Engineer: The target is a NADAR family protein from Rhizobium.

Target sequence: MSDDAEIRFYRANERPYGAFSNLYRREIVFEGETFVTSEHAYQAGKARKPEVRRWLMQAPSPALLAMAAHGLYYWDISPGWSKTKFDRMRRVLHTKFTQHEDLQELLLSTGASRLVETAVTDSEVNRLWGEVNGVGQNMLGVLLMELRDQLRCEVSAAPQVEAAE

Starting minibinder: MLSEEKREYAREMKKRILKAFADYLEELEEDEDDDDYDDDNDDDGDDEFVDIEEFIEQMEEYIDSLKDFVSEIFSD

Predicted structure:
């Protein structure tokens, strides 16, 4: 098996793969709402109370939003979040990469390469979503690679015969 | 009694957020020789990198909104 192809990404302003960061500014419409980034759409599901959610969404930048969401006390986090957060991220990423053809093309262009979010600071969050010094679950990379495979199938199997009749 | 518990939790949340912000600022300042944000970015499309001074102002305003949230715990 060859896993010699690896694409590492971390900061949203890196080219071209910074676009895989949830902090990359690209609007999406998710569940009927417009969000500035996929991070906004993801974190909007974390807050149990509307006033906390509104405060999070008022953050002046995606980085400040993410940091504020990390500071939420468990009391304000939606029940069962630890179980549902991966499905929400999967759905948010599907939205992002299907609403923007250039991003979809970029993701598909990575072929079979392993996608890795390479974080610098060693934390449980960074080991969950990415890797620190080669160690971590890399769940963002995992979900991106799953989405890549899913989109490859959807694009190649897209029926367009008129079903109106 | 409940209001005192809410103050304590809001204080702890504020401390967590302030620490996260401080750590991020240190990470940004350490990038001066590492050019993740640099010059080769003429085509970035979304210019995630902002003036550090402007970022700090945005952060301070956002922290003030947290303080307003804390002070309203007694009202609501």
């Amino acid at each position: 098996m060859s896993d010699d192809a690896e694409i590492r990404f971390y900061r949203a302003n890196e080219r071209p793969y910074g676009a895989f960061s949830n902090l990359y500014r690209r609007e999406i419409v998710f569940e009927g709402e417009t969000f500035v980034t996929s991070e906004h759409a993801y974190q909007a599901g974390k807050a149990r109370k509307p006033e906390v959610r509104r405060w999070l969404m008022q953050a002046p930048s995606p980085a400040l939003l993410a940091m504020a969401a990390h500071g939420l006390y468990y009391w304000d986090i939606s029940p069962g979040w630890s179980k549902t957060k991966f499905d929400r991220m999967r759905r948010v990423l599907h939205t992002k990469f299907t609403q923007h053809e250039d991003l979809q093309e970029l993701l598909l262009s990575t072929g079979a390469s392993r996608l890795v979010e390479t974080a610098v600071t060693d934390s449980e969050v960074n080991r969950l979503w990415g890797e620190v010094n080669g160690v971590g679950q890399n769940m963002l990379g995992v979900l991106l690679m799953e989405l890549r495979d899913q989109l490859r199938c959807e694009v190649s199997a897209a029926p367009q015969v008129e079903a109106a009749e | 009694m409940l209001s005192e518990e809410k103050r304590e939790y809001a204080r702890e949340m504020k401390k967590r957020i302030l620490k996260a912000f401080a750590d991020y600022l240190e990470e940004l300042e350490e990038d001066e020789d590492d050019d993740d944000y640099d010059d080769d970015n003429d085509d970035d499309g979304d210019d995630e990198f902002v003036d550090i001074e402007e970022f700090i102002e945005q952060m301070e305003e956002y922290i003030d909104s947290l303080k307003d949230f804390v002070s309203e715990i007694f009202s609501d």

Analyst: Every structure and outcome here is computed rather than measured.

Engineer: The first trial is D46T, at a binder loop residue resting against the target's Arg25. What happens?

Analyst: The modelled interface improves, making this the parent sequence. Thr46 lies against the target's Tyr24 instead, and the binder's Arg16 gains contact with the target's Tyr73. Threonine's methyl group may suit an aromatic neighbor.

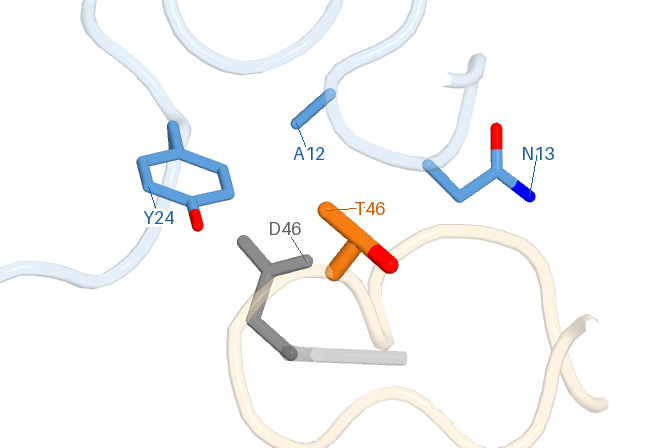
D46T near target Ala12, Asn13 and Tyr24, with the old side chain gray, the new one orange and target residues blue. Throughout, dashed lines are the polar contacts of just the one model drawn; the discussion ignores those that don't recur across predictions.

Engineer: What about Q58D, in the binder's second helix, where glutamine touches the target's Pro60?

Analyst: It is predicted to be harmless, without gain, so the parent stays. Asp58 still reaches Pro60, suggesting this contact needs neither glutamine's length nor its amide.

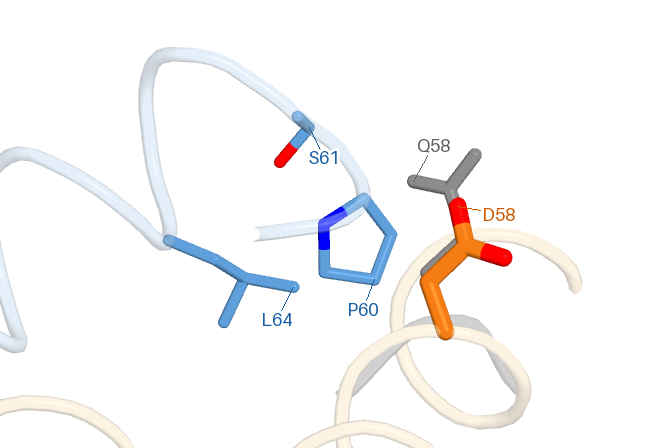
Q58D beside target Pro60, Ser61 and Leu64.

Engineer: Next is R16N/S65F. Arg16, in the first helix, hydrogen-bonds to the target's Gly71 and Leu72 backbone and touches Tyr73. Ser65, in the second, hydrogen-bonds to the target's Trp55.

Analyst: The pair is predicted to be severely damaging and is dropped. No reliable binding arrangement emerges. Asparagine probably lacks arginine's reach, while phenylalanine replaces a hydrogen-bonding hydroxyl with bulk. Either could be responsible.

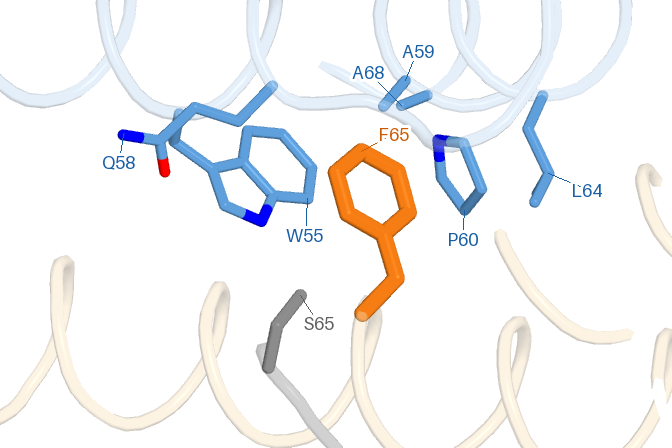
S65F with target Trp55, Pro60, Leu64 and their neighbors.

Engineer: And Y24F/L66Y? The binder's Tyr24 sits against the target's Ala63 and Met67, and Leu66 against its Trp55.

Analyst: The modelled interface deteriorates sharply, leaving the parent unchanged. The binder's placement becomes uncertain. Position 24 may need its hydroxyl, or a ring at 66 may crowd Trp55.

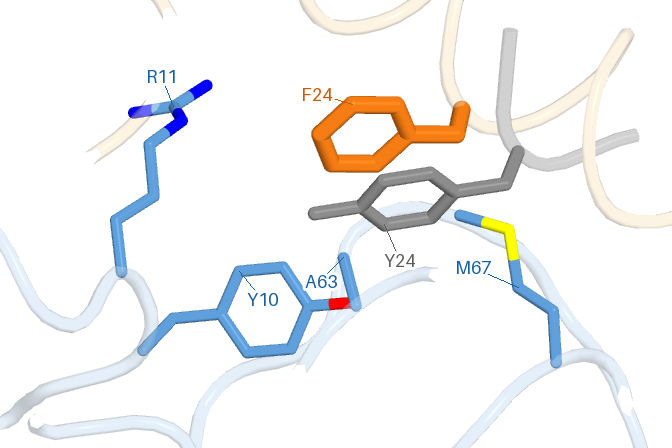
Y24F among target Tyr10, Arg11, Ala63 and Met67.

Engineer: In I17Y/L28V/F49E, Ile17 starts against the target's Trp55, Ala68 and Gly71. Leu28 and the loop's Phe49 only graze its Arg11 and Asn13, respectively.

Analyst: This set is predicted to be very harmful and is discarded. The model cannot place it convincingly. I suspect tyrosine is too large for isoleucine's niche, though the other mutations could contribute.

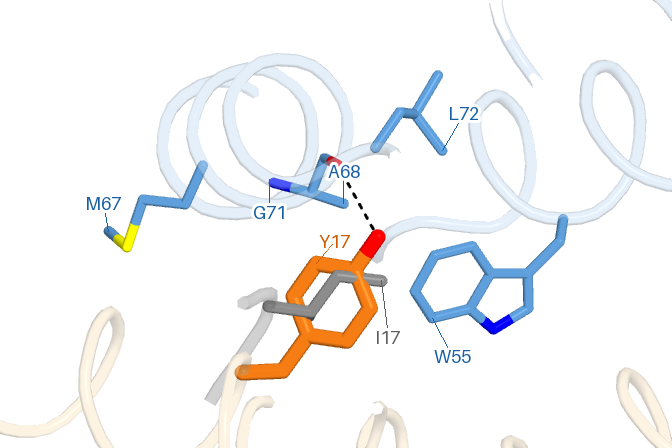
I17Y facing target Trp55, Ala68, Gly71 and their neighbors.

Engineer: How does N41S/F49S/V50Y fare in the loop? Asn41 brushes the target's Asn13 and Arg15, Phe49 brushes Asn13, and Val50 has no regular partner.

Analyst: It is predicted to be advantageous and becomes the parent. Tyr50 leans on Asn13 and hydrogen-bonds to it, neither serine makes lasting contact, and Arg16 loses the target's Tyr73. Tyrosine may anchor the loop, but its contribution isn't isolated.

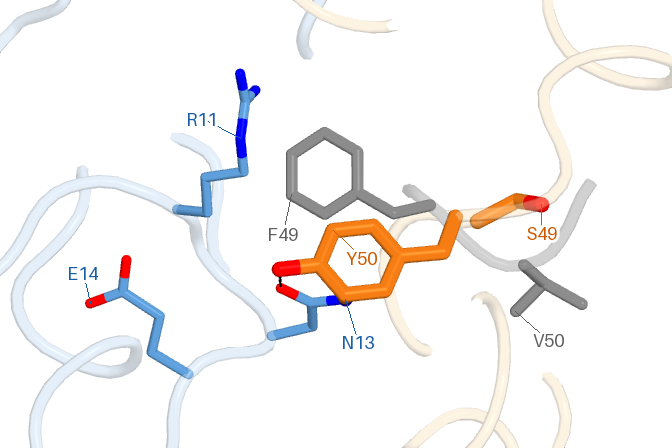
F49S/V50Y near target Arg11, Asn13 and Glu14.

Engineer: Now E27F/D31Y/D47E. In the first helix, Glu27 and Asp31 both form salt bridges with the target's Arg11. Glu27 also hydrogen-bonds to its Tyr10 and Thr121 and touches Val120. Asp47 skims its Arg25.

Analyst: The modelled interface deteriorates badly, so the parent stands. No dependable complex appears. Aromatic rings cannot form salt bridges, so Arg11 presumably loses both charged partners.

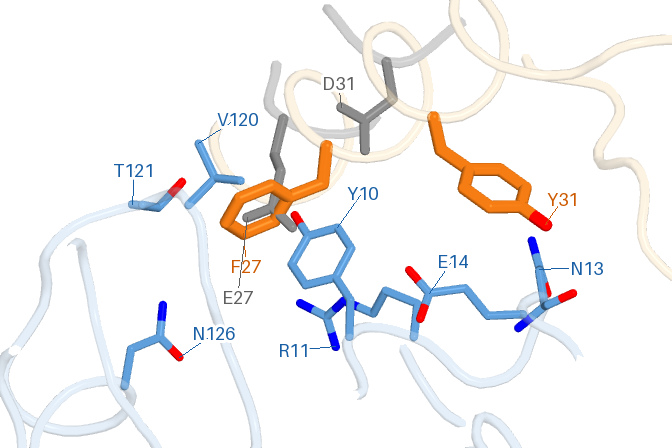
E27F/D31Y around target Tyr10, Arg11, Val120 and Thr121.

Engineer: E27Y/E48A changes that same Glu27, along with loop residue Glu48, which lightly touches the target's Arg25 and Ala63.

Analyst: This is predicted to be highly damaging and isn't kept. The binder finds no settled position, despite retaining Asp31. Both aromatic replacements point to a need for Glu27's carboxylate, although neither comes alone.

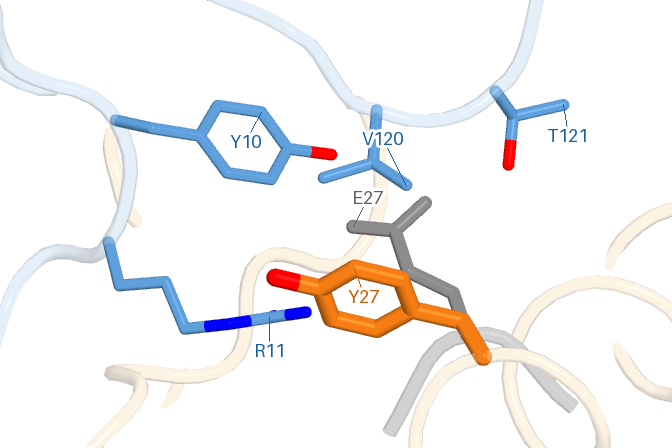
E27Y overlaid near target Tyr10, Arg11, Val120 and Thr121.

Engineer: What of F55L/L66F, in the second helix? Phe55 covers the target's Leu64, and Leu66 meets its Trp55.

Analyst: A large deterioration of the modelled interface rules it out. The docking is again unreliable. Both residues remain hydrophobic, so shape probably matters: leucine may underfill position 55, or phenylalanine overfill 66.

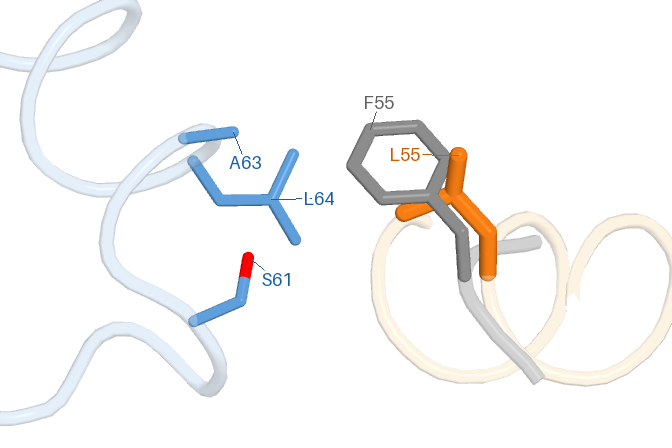
F55L beside target Ser61, Ala63 and Leu64.

Engineer: Then D34R/F69L. Asp34 has no consistent target contact, while Phe69, in the second helix, lies against the target's Glu51, Val52 and Trp55.

Analyst: The pair is predicted to be helpful and is carried forward. Leu69 keeps all three contacts, and Arg34 makes no steady ones. The binder's Glu72 now reaches the target's Glu51, and Arg16 regains Tyr73. Leucine may let the helix settle closer, though the charge reversal could also matter.

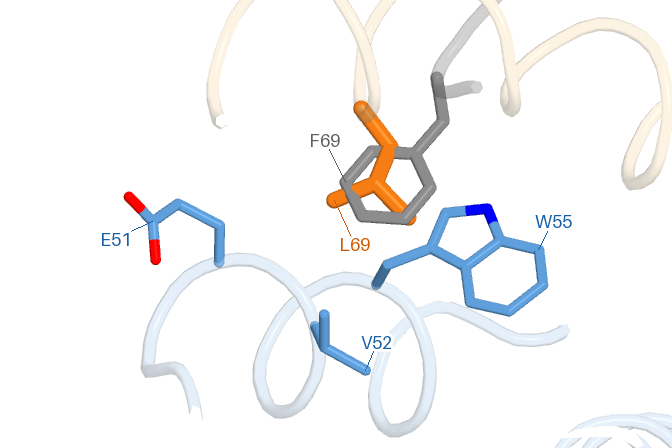
F69L against target Glu51, Val52 and Trp55.

Engineer: For R16Y/Y50K, Arg16 holds the target's Gly71 and Leu72 backbone and touches Tyr73. Tyr50 has no persistent contact in this parent.

Analyst: The combination is predicted to be strongly harmful and is set aside. The binder docks differently: Tyr16 touches the target's Leu72 and Asp76, hydrogen-bonding to Asp76 and the Tyr73 backbone. Lys50 finds no steady partner. Arginine's backbone bonds may help fix the original orientation, and the new contacts apparently don't compensate.

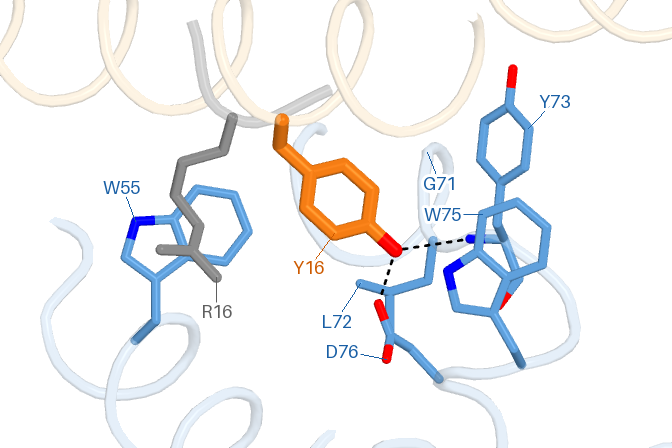
R16Y near target Gly71, Leu72, Tyr73 and Asp76.

Engineer: And Y37F/S41E/Q58D? In the loop, Tyr37 lacks a stable contact and Ser41 grazes the target's Arg15. Gln58 touches its Pro60.

Analyst: All three together are predicted to be tolerated, with no advantage, so the parent remains. Asp58 keeps Pro60, while Phe37 and Glu41 don't reliably engage the target. These positions seem peripheral.

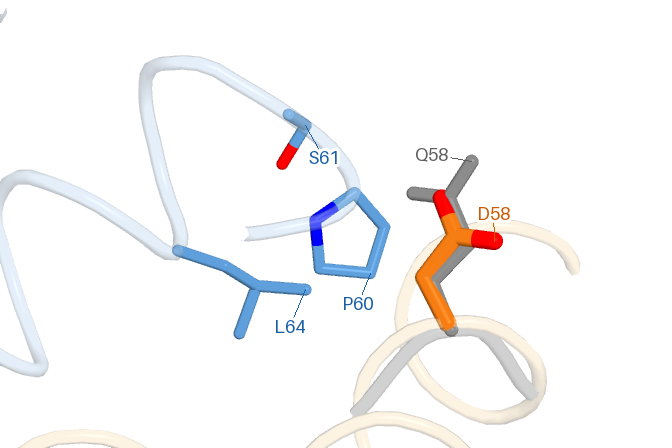
Q58D next to target Pro60, Ser61 and Leu64.

Engineer: M13L/F21S/Y37H involves two first-helix residues: Met13 on the target's Leu72, and Phe21 on its Leu64, Met67 and Ala68. Tyr37 has no steady partner.

Analyst: The modelled interface deteriorates drastically, and the set is rejected. There is no trustworthy binding geometry. Serine at 21 is the likeliest cause, since it cannot cover that hydrophobic patch, but the others aren't cleared.

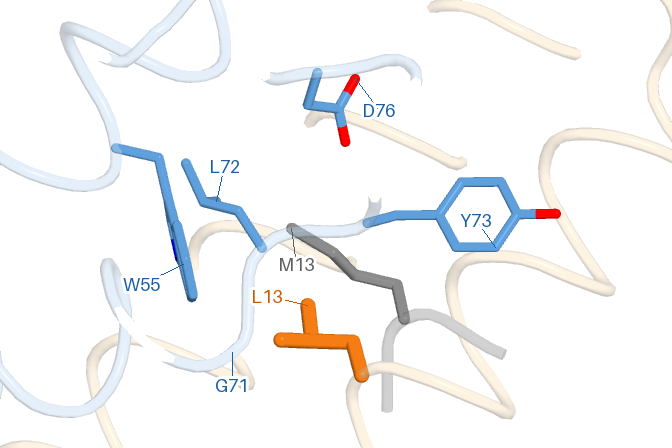
M13L overlaid near target Trp55, Leu72 and their neighbors.

Engineer: What about A20K/D31E, also in the first helix? Ala20 touches the target's Met67, and Asp31 pairs with its Arg11.

Analyst: The modelled interface improves, giving a new parent. Lys20 stretches across the target's Met67, His70 and Gly71, Glu31 preserves the salt bridge, and the binder's Tyr24 gains a hydrogen bond to Arg11. Lysine's long hydrocarbon stem may add packing and glutamate may reach better, but the credit can't be divided.

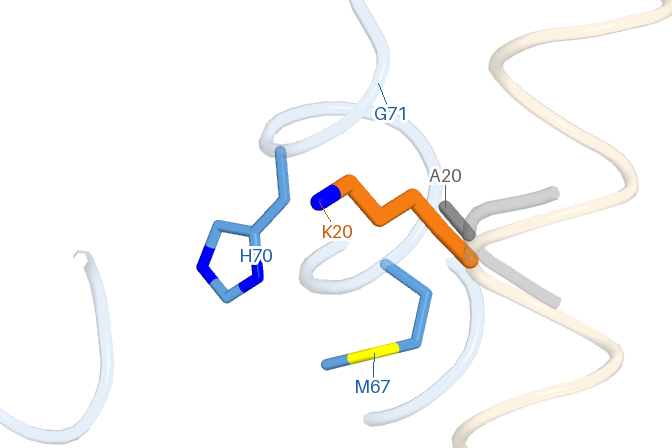
A20K along target Met67, His70 and Gly71.

Engineer: Next, Y24R/F55E. The binder's Tyr24 bonds to the target's Arg11 and rests on Ala63 and Met67, while Phe55 covers its Leu64.

Analyst: This is predicted to be deeply damaging, so the parent is retained. Arg24 hardly reaches Ala63, and Glu55 only skims Ala63 and Leu64. Phe21 loses the target's Ala68, and Glu27 loses its Tyr10. Charges probably suit this nonpolar surface poorly, and Arg24 may repel Arg11.

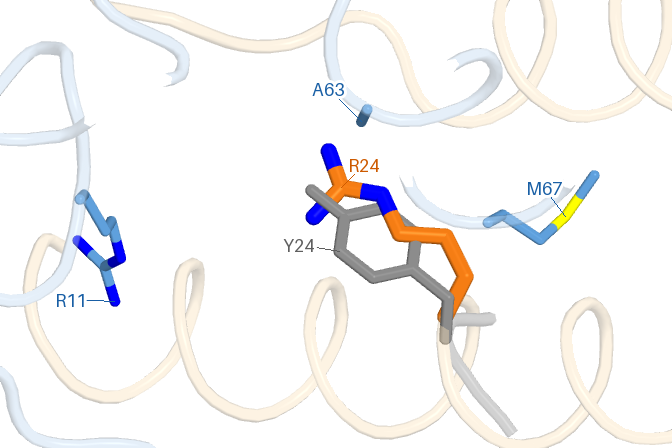
Y24R near target Arg11, Ala63 and Met67.

Engineer: And S41E alone? Ser41, in the loop, now has no regular target contact.

Analyst: It is predicted to be harmless but no better, and isn't adopted. Glu41 makes no steady contact either, which probably explains the indifference.

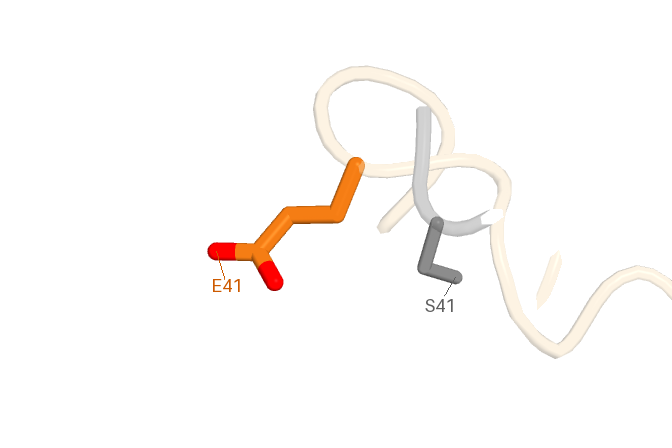
S41E, with no target residue close enough to draw.

Engineer: Which design is best overall, and what does this target want?

Analyst: The best carries A20K/D31E/D34R/N41S/D46T/F49S/V50Y/F69L. Its modelled interface is confident and greatly improved over the start.

Final sequence: MLSEEKREYAREMKKRILKKFADYLEELEEEEDRDDYDDDSDDDGTDESYDIEEFIEQMEEYIDSLKDLVSEIFSD

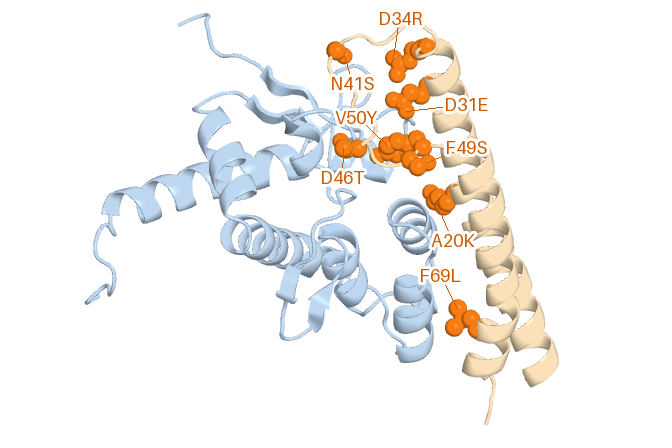
The final complex, with target pale blue, binder pale orange and mutated side chains as orange spheres.

Analyst: The predictions favor closely fitted hydrophobic side chains over the target's Trp55, Leu64, Met67 and Ala68: the binder's Ile17, Phe21, Phe55, Tyr62, Leu66 and Leu69, with a long Lys20 alongside. They favor acids at binder positions 27 and 31, plus Tyr24's hydroxyl, for the target's Arg11. Arg16 supplies hydrogen bonds to the target's backbone, and Ser65 one to Trp55. In the final loop, Thr46 bonds to the target's Arg15 and Tyr50 to its Ala12 backbone, while positions 41 and 58 accept acids without benefit.

The predictions disfavor larger rings at 17, 65 and 66, shrinking or charging the aromatics at 21, 24 and 55, and replacing Arg16 or Glu27. Those warnings all come from combined mutations, so each position's share remains an inference.